# Designing a minibinder against a YadA C-terminal domain

The surface this binder covers is a β-sheet of the YadA C-terminal domain-containing protein from Escherichia coli. The 94-residue binder pairs one strand with the sheet's edge and lays three helices against its largely hydrophobic face.

Target sequence: QQRQINENHEEMKRAAAQSAALAGLFQPYSVGKLNATAAVGGYSDRQAVAVGMGYRFNEQAAAKAGTAFSDGDVSWNVGVNWEF

Starting design: DEDHGLGINLDISGNETVGDGEEDIEEIVEKMAEALEEALIEFFKQVKDSPKKFKKMLNQLKQIVKDLEEDADEEMKILVKVLKKVIKKAEAMQ

Co-folded model of the target and the binder:
Amino acid sequence: QQRQINENHEEMKRAAAQSAALAGLFQPYSVGKLNATAAVGGYSDRQAVAVGMGYRFNEQAAAKAGTAFSDGDVSWNVGVNWEF
Amino acid sequence: DEDHGLGINLDISGNETVGDGEEDIEEIVEKMAEALEEALIEFFKQVKDSPKKFKKMLNQLKQIVKDLEEDADEEMKILVKVLKKVIKKAEAMQ
Repeated sequence: QQRQINENHEEMKRAAAQSAALAGLFQPYSVGKLNATAAVGGYSDRQAVAVGMGYRFNEQAAAKAGTAFSDGDVSWNVGVNWEF
Repeated sequence: DEDHGLGINLDISGNETVGDGEEDIEEIVEKMAEALEEALIEFFKQVKDSPKKFKKMLNQLKQIVKDLEEDADEEMKILVKVLKKVIKKAEAMQ
């Protein structure tokens, strides 16, 4: 019971740090250039590192993807932007 | 319609407990490719009630694939494959 609650809390802290790191990655701005970006995120006493890549296809569309690492866990994100 | 200045962002995320090795990386790449497909399909669903916007978005996606195929290296082949799946699914939604 208490052990499971503590283990869930540690997992949450790692996931939150990973989310913070992913939020720090830059989006691609320039059309036709591959962007590469990195960030560090934290939550409470946990830290995570994120790396990502993105590509803007034209003035309307871009995509990005990133991963964030903390001890034993990985978060990932895919984002799409479309300018109508 | 660029003149109207509307932009939309859609993000999809996941969390994994990882083991060692390249198989775990390949699996994550597959999940991210699936997420890209889902995100793009969701954009088509958001505009399905506007045939003009739907067709414009579909034509723009087809042009992106055409441009990418001209310069495709190994990394871009995965992206092209995902975009082609989206085109097929969007055409079926018409």

All structures are computed, and every statement about binding comes from a prediction rather than a measurement. Each mutant is made from, and compared with, the template, the best design so far. Mutations always refer to the binder.

## N9F

Asn9, on the binder's strand, hydrogen-bonds to target Asn81. What happens with phenylalanine there?

Prediction: The modelled interaction gets weaker, and the mutant has no reliable pose. The ring cannot make that hydrogen bond and may be a poor neighbour for a polar amide.

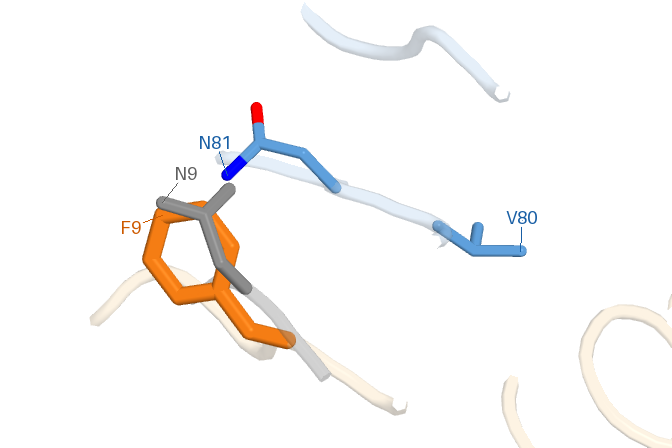
N9F beside target Val80 and Asn81, with the old side chain gray, the new one orange and target residues blue. The close-ups each come from a single predicted structure, whose polar contacts are dashed; a bond that most other predictions lack is treated as absent in the text.

## I28T + M32E + A39D

In the binder's first helix, Ile28 rests on target Trp76, Met32 lies against Ala65, Thr67, Trp76 and Val78, and Ala39 grazes Val80. How do three polar replacements fare?

Prediction: Predicted affinity falls, and the model cannot place the binder with confidence. Burying acids against greasy side chains is probably costly, though no single mutation can be blamed.

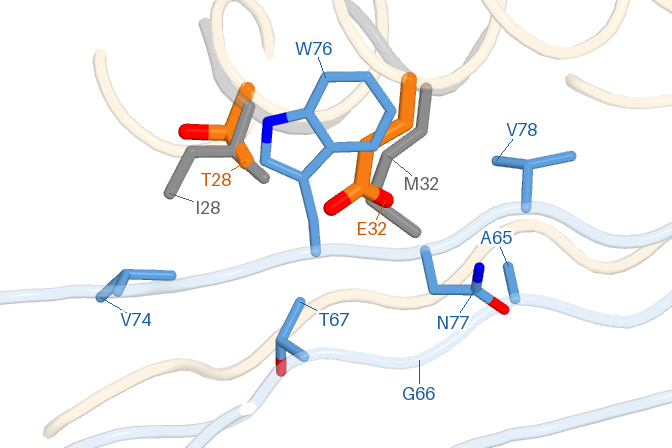
M32E and I28T, overlaid on the template's pose, near target Ala65, Thr67, Trp76 and Val78.

## D11Q

The binder's strand residue Asp11 only brushes target Lys64 and the stretch from Asn77 to Val80. Does a neutral amide change anything?

Prediction: Predicted affinity holds steady. Gln11 gains a hydrogen bond to target Asn77 while binder Ser13 loses its own, perhaps an even trade.

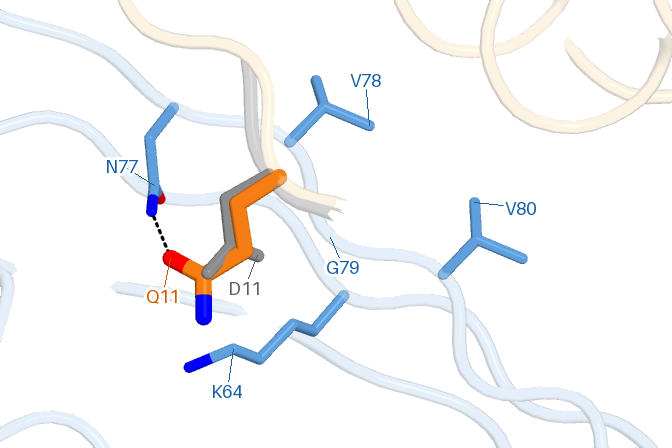
D11Q with target Lys64 and Asn77 through Val80.

## L40M

Leu40, in the binder's first helix, sits against target Val80. What does a more flexible methionine do?

Prediction: The modelled interaction stays about the same. Met40 touches the same valine, so these similarly sized hydrophobic residues seem interchangeable here.

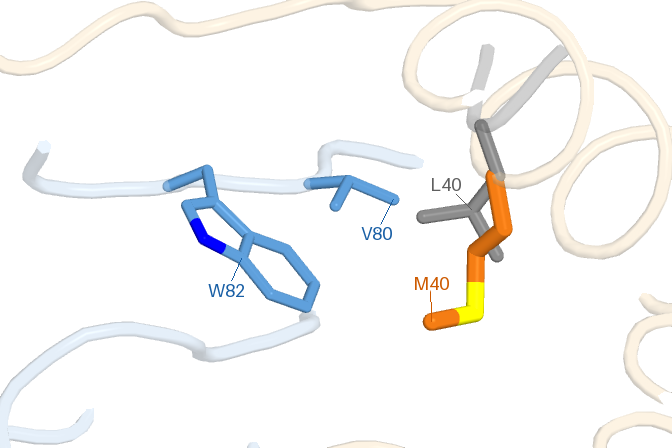
L40M near target Val80 and Trp82.

## A35G

Ala35, in the same binder helix, touches target Trp76 and Val78. What follows if its methyl group goes?

Prediction: The mutant is about as likely to bind, by the model. Gly35 only skims Val78, and binder Met32 loses target Ala65, but these contacts apparently count for little.

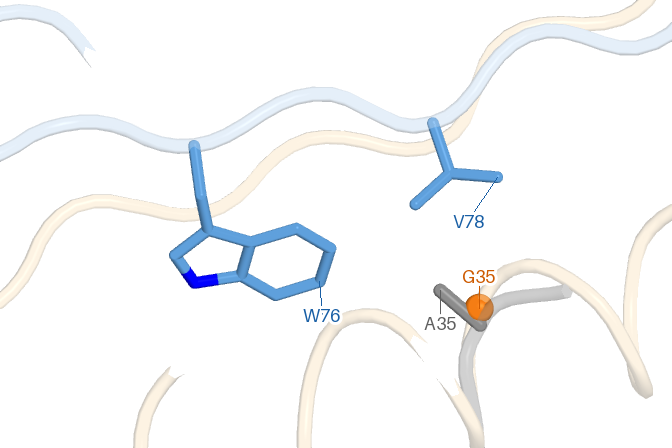
A35G beside target Trp76 and Val78.

## A35L

And if binder Ala35, against target Trp76 and Val78, grows into leucine?

Prediction: Predicted affinity decreases, and no dependable pose emerges. Since glycine is tolerated, the helix probably lies too close to the sheet here for a bulky side chain.

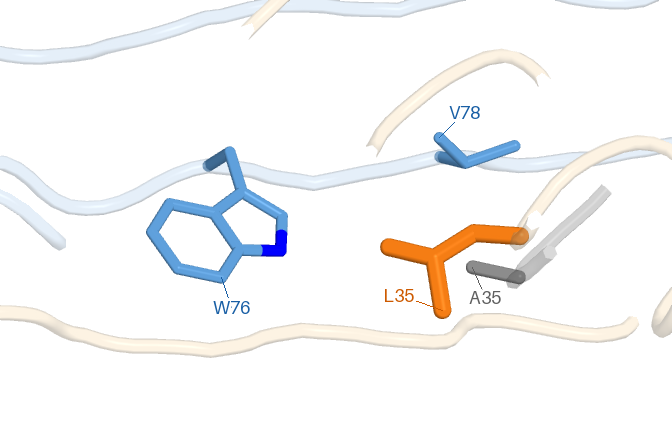
A35L beside target Trp76 and Val78.

## L40F

Binder Leu40 has target Val80 as its partner. How does an aromatic ring fare in its place?

Prediction: The modelled interaction gets stronger, and this mutant becomes the template. Phe40 keeps Val80 and reaches target Trp82, while binder Ala39 now settles on Val80. The broad ring likely fills space that leucine and methionine leave open.

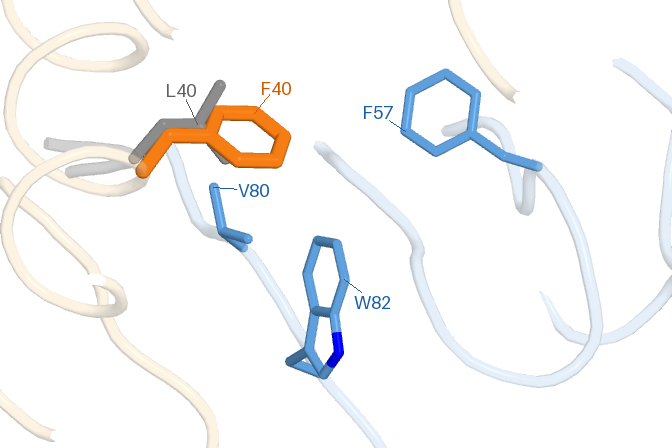
L40F among target Phe57, Val80 and Trp82.

## G7T

Gly7, on the binder's strand, makes only glancing contact with target Trp82 and Glu83. What comes of giving it a threonine side chain?

Prediction: The mutant is less likely to bind, by the model. Thr7 meets Glu83 and binder Leu6 gains contact with target Phe84, but binder Leu36 loses target Val78. Glycine may allow a backbone shape that threonine resists.

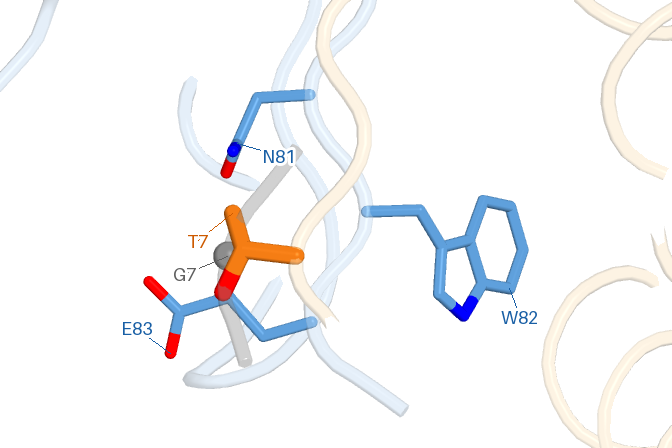
G7T near target Asn81, Trp82 and Glu83.

## G7F + I8V + L68P

Beside the lightly engaged Gly7, binder Ile8 bonds to target Trp82 backbone to backbone and leans on Phe84. Leu68, in the second helix, covers target Tyr55 and Phe57. What happens when all three change?

Prediction: Predicted affinity falls. Phe7 touches target Glu83, and Val8 keeps the backbone bond but loses Phe84. Pro68 has no lasting target contact, and small gains elsewhere do not compensate. Lost packing, proline's strain on a helix and the missing glycine could each contribute.

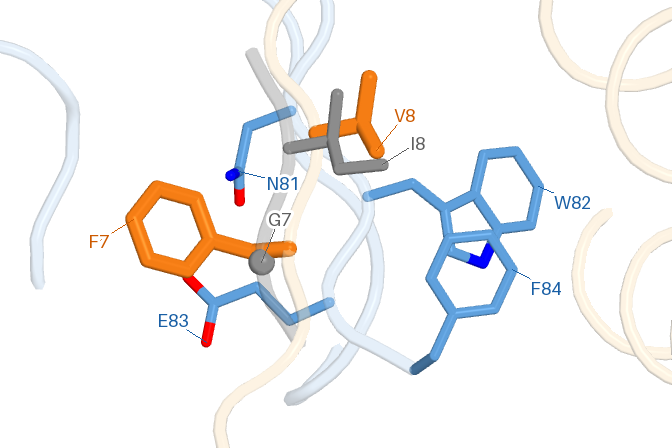
I8V and G7F along target Asn81 through Phe84.

## L10I

Leu10, in the binder's strand, shares a backbone hydrogen bond with target Val80. Does switching to its isomer matter?

Prediction: Predicted affinity increases, making this mutant the template. Ile10 forms the same bond, so the contacts do not explain the gain. Isoleucine's preference for β-strands may steady the pairing.

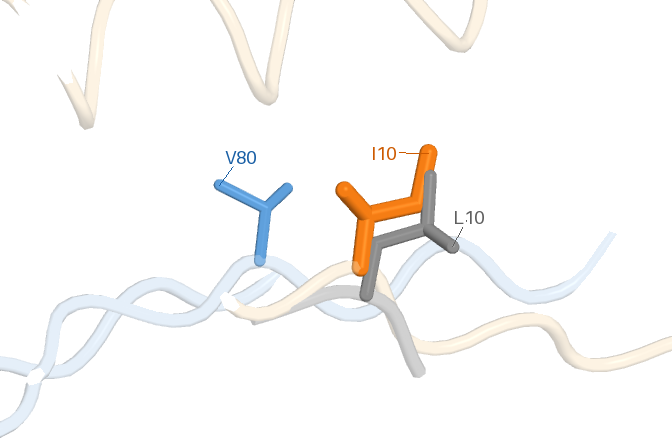
L10I opposite target Val80.

## S13Q

The binder's strand residue Ser13 hydrogen-bonds to target Asn77. What does the longer glutamine do?

Prediction: The modelled interaction is essentially unchanged. Gln13 bonds to target Ser19 instead and lies against Leu22 and Asn77, while binder Val18 gains contact with target Gly72. More contacts need not mean higher predicted affinity.

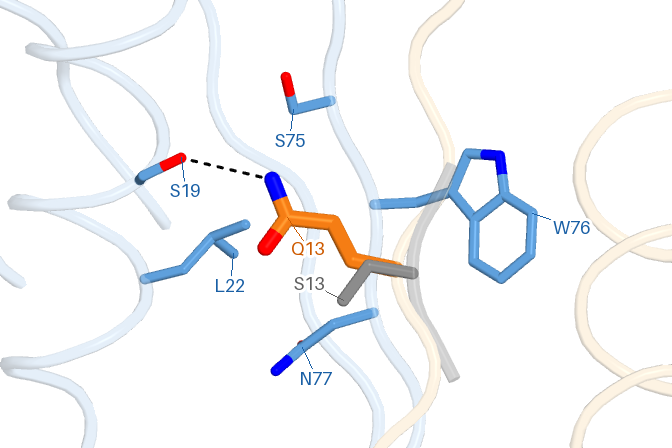
S13Q near target Ser19, Leu22 and Asn77.

## F40E

In the current template, binder Phe40 nestles among target Phe57, Ala63, Val80 and Trp82. How does glutamate fare there?

Prediction: Predicted affinity falls sharply, and the model finds no convincing pose. The likely cause is a charge stranded in a nonpolar pocket that accepts leucine and methionine and favors phenylalanine.

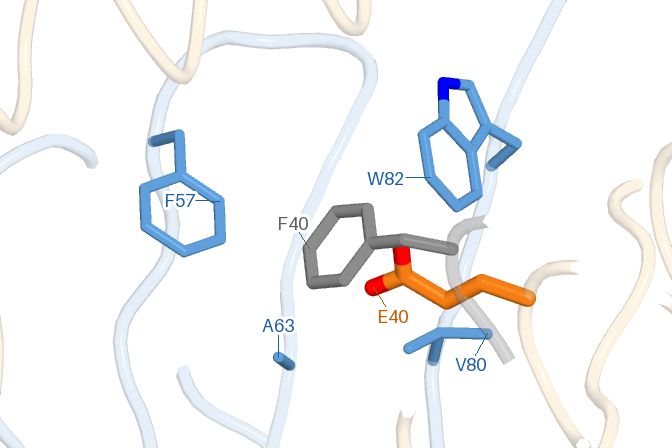
F40E among target Phe57, Ala63, Val80 and Trp82.

## G5P + F43I + V47I

Binder Gly5, in a loop, grazes target Phe84. In the first helix, Phe43 covers target Val80 and Trp82, and Val47 meets Phe84. What do a proline and two isoleucines bring?

Prediction: The modelled interaction gets much stronger, and all three mutations enter the template. Pro5 makes no steady contact, Ile43 spans Val80, Trp82 and Phe84, and Ile47 stays on Phe84. Binder Lys53 also reaches Phe84, and the hydrogen bond to target Asn81 passes from binder Asn9 to the backbone of Ile8. Binder Phe40 loses target Ala63, and binder Leu68 loses target Phe57. A better fit around Phe84 or a stiffer loop could explain the gain, but no mutation is tested alone.

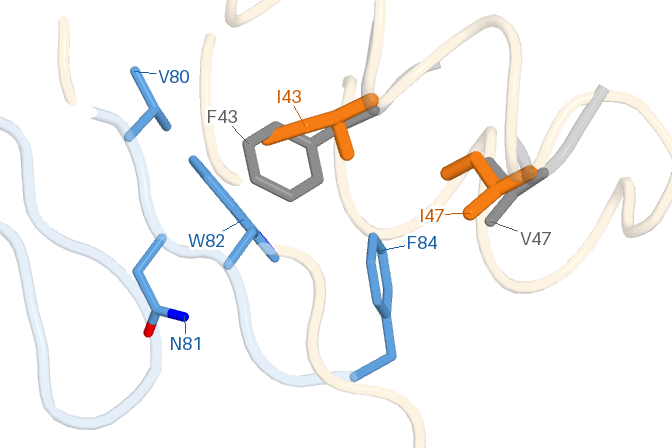
F43I and V47I near target Val80, Trp82 and Phe84.

## K53R

Lys53, in the binder's second helix, lies against target Phe84. Does arginine behave differently?

Prediction: Predicted affinity hardly moves. Arg53 keeps that contact, plausibly because either long side chain can rest on a ring. Binder Val18 loses target Val74 without evident cost.

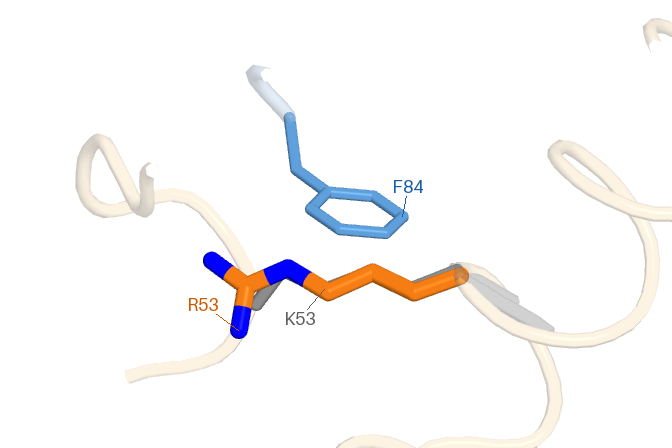
K53R beside target Phe84.

## N15K

Asn15, on the binder's strand, hydrogen-bonds to target Gln18, Ser75 and the backbone of Val74. What happens with lysine?

Prediction: By the model, the mutant is no more or less likely to bind. Lys15 gives up those bonds for a salt bridge with target Glu11, which may offset their loss.

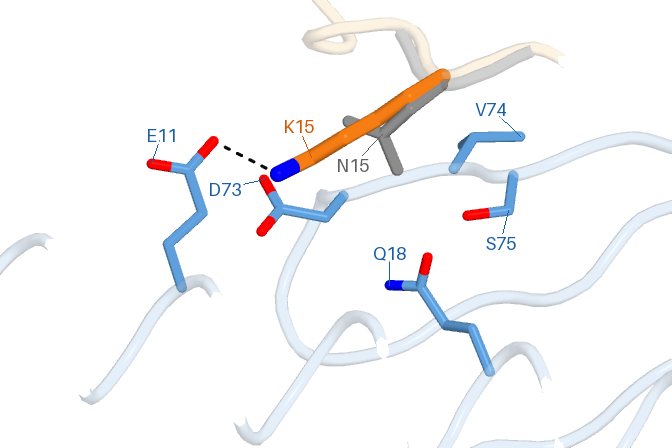
N15K near target Glu11, Gln18, Val74 and Ser75.

## I10E + K56N + L61Y

Binder Ile10 pairs with the backbone of target Val80. In the second helix, Lys56 brushes target Gln60 and Leu61 rests on target Trp82. How does this combination fare?

Prediction: Predicted affinity decreases steeply, leaving no trustworthy pose. Glutamate may unsettle the strand, and tyrosine may crowd Trp82, but the three effects cannot be separated.

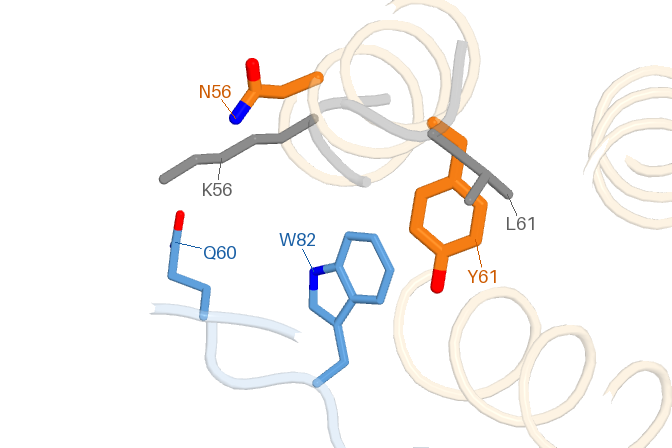
L61Y and K56N, overlaid on the template's pose, near target Gln60 and Trp82.

## N59R

Asn59, in the binder's second helix, has no lasting contact with the target. What does arginine do there?

Prediction: The modelled interaction stays level. Arg59 also finds no steady partner, which probably explains the indifference.

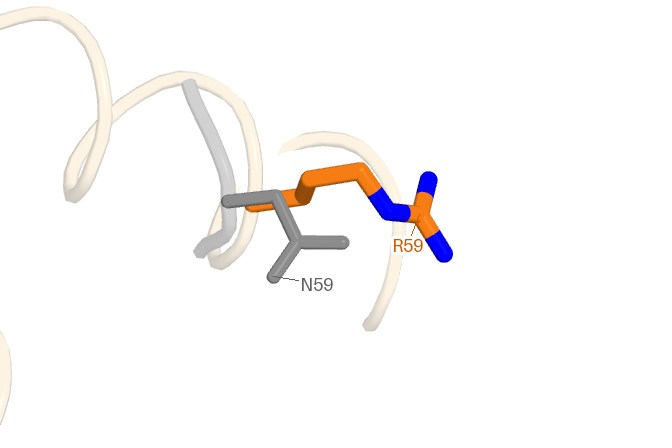
N59R, with no target residue close enough to be drawn.

## What this target wants from a binder

The best design carries G5P + L10I + L40F + F43I + V47I. Its predicted affinity is far above the starting design's, and its interface is modelled with confidence.

Final design: DEDHPLGINIDISGNETVGDGEEDIEEIVEKMAEALEEAFIEIFKQIKDSPKKFKKMLNQLKQIVKDLEEDADEEMKILVKVLKKVIKKAEAMQ

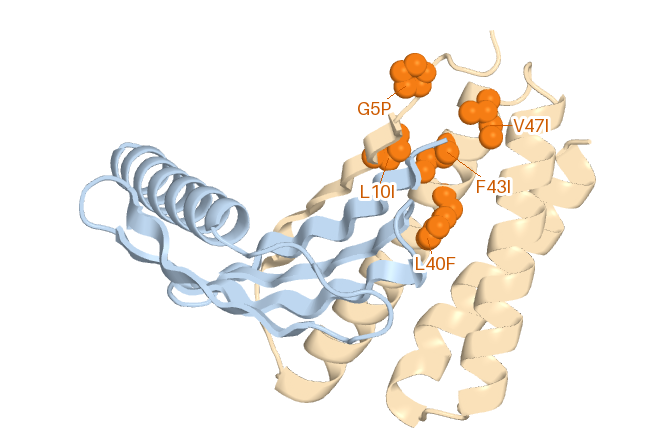
The final complex, target pale blue and binder pale orange, with side chains that differ from the start as orange spheres.

The predictions favor a binder strand that pairs, through positions 6 to 18, with the backbone of target Gly72 to Phe84. Along it they prefer isoleucine to leucine at 10, glycine to the larger residues tried at 7, and asparagine to phenylalanine at 9. Binder positions 11, 13 and 15 tolerate the polar swaps tried, as do 53 and 59.

On the sheet's face, they favor hydrophobic side chains of the right size. Binder Ile28 and Met32 cover target Trp76, and position 35 should stay small. Binder Phe40 fits among target Phe57, Val80 and Trp82, while Ile43 and Ile47, favored as a set with Pro5, meet target Phe84. The other binder helices cover target Tyr55, Phe57 and Trp82. The things to avoid are acids on this hydrophobic face, above all at binder position 40, bulk where the helix lies close to the sheet, and probably proline within a contacting helix.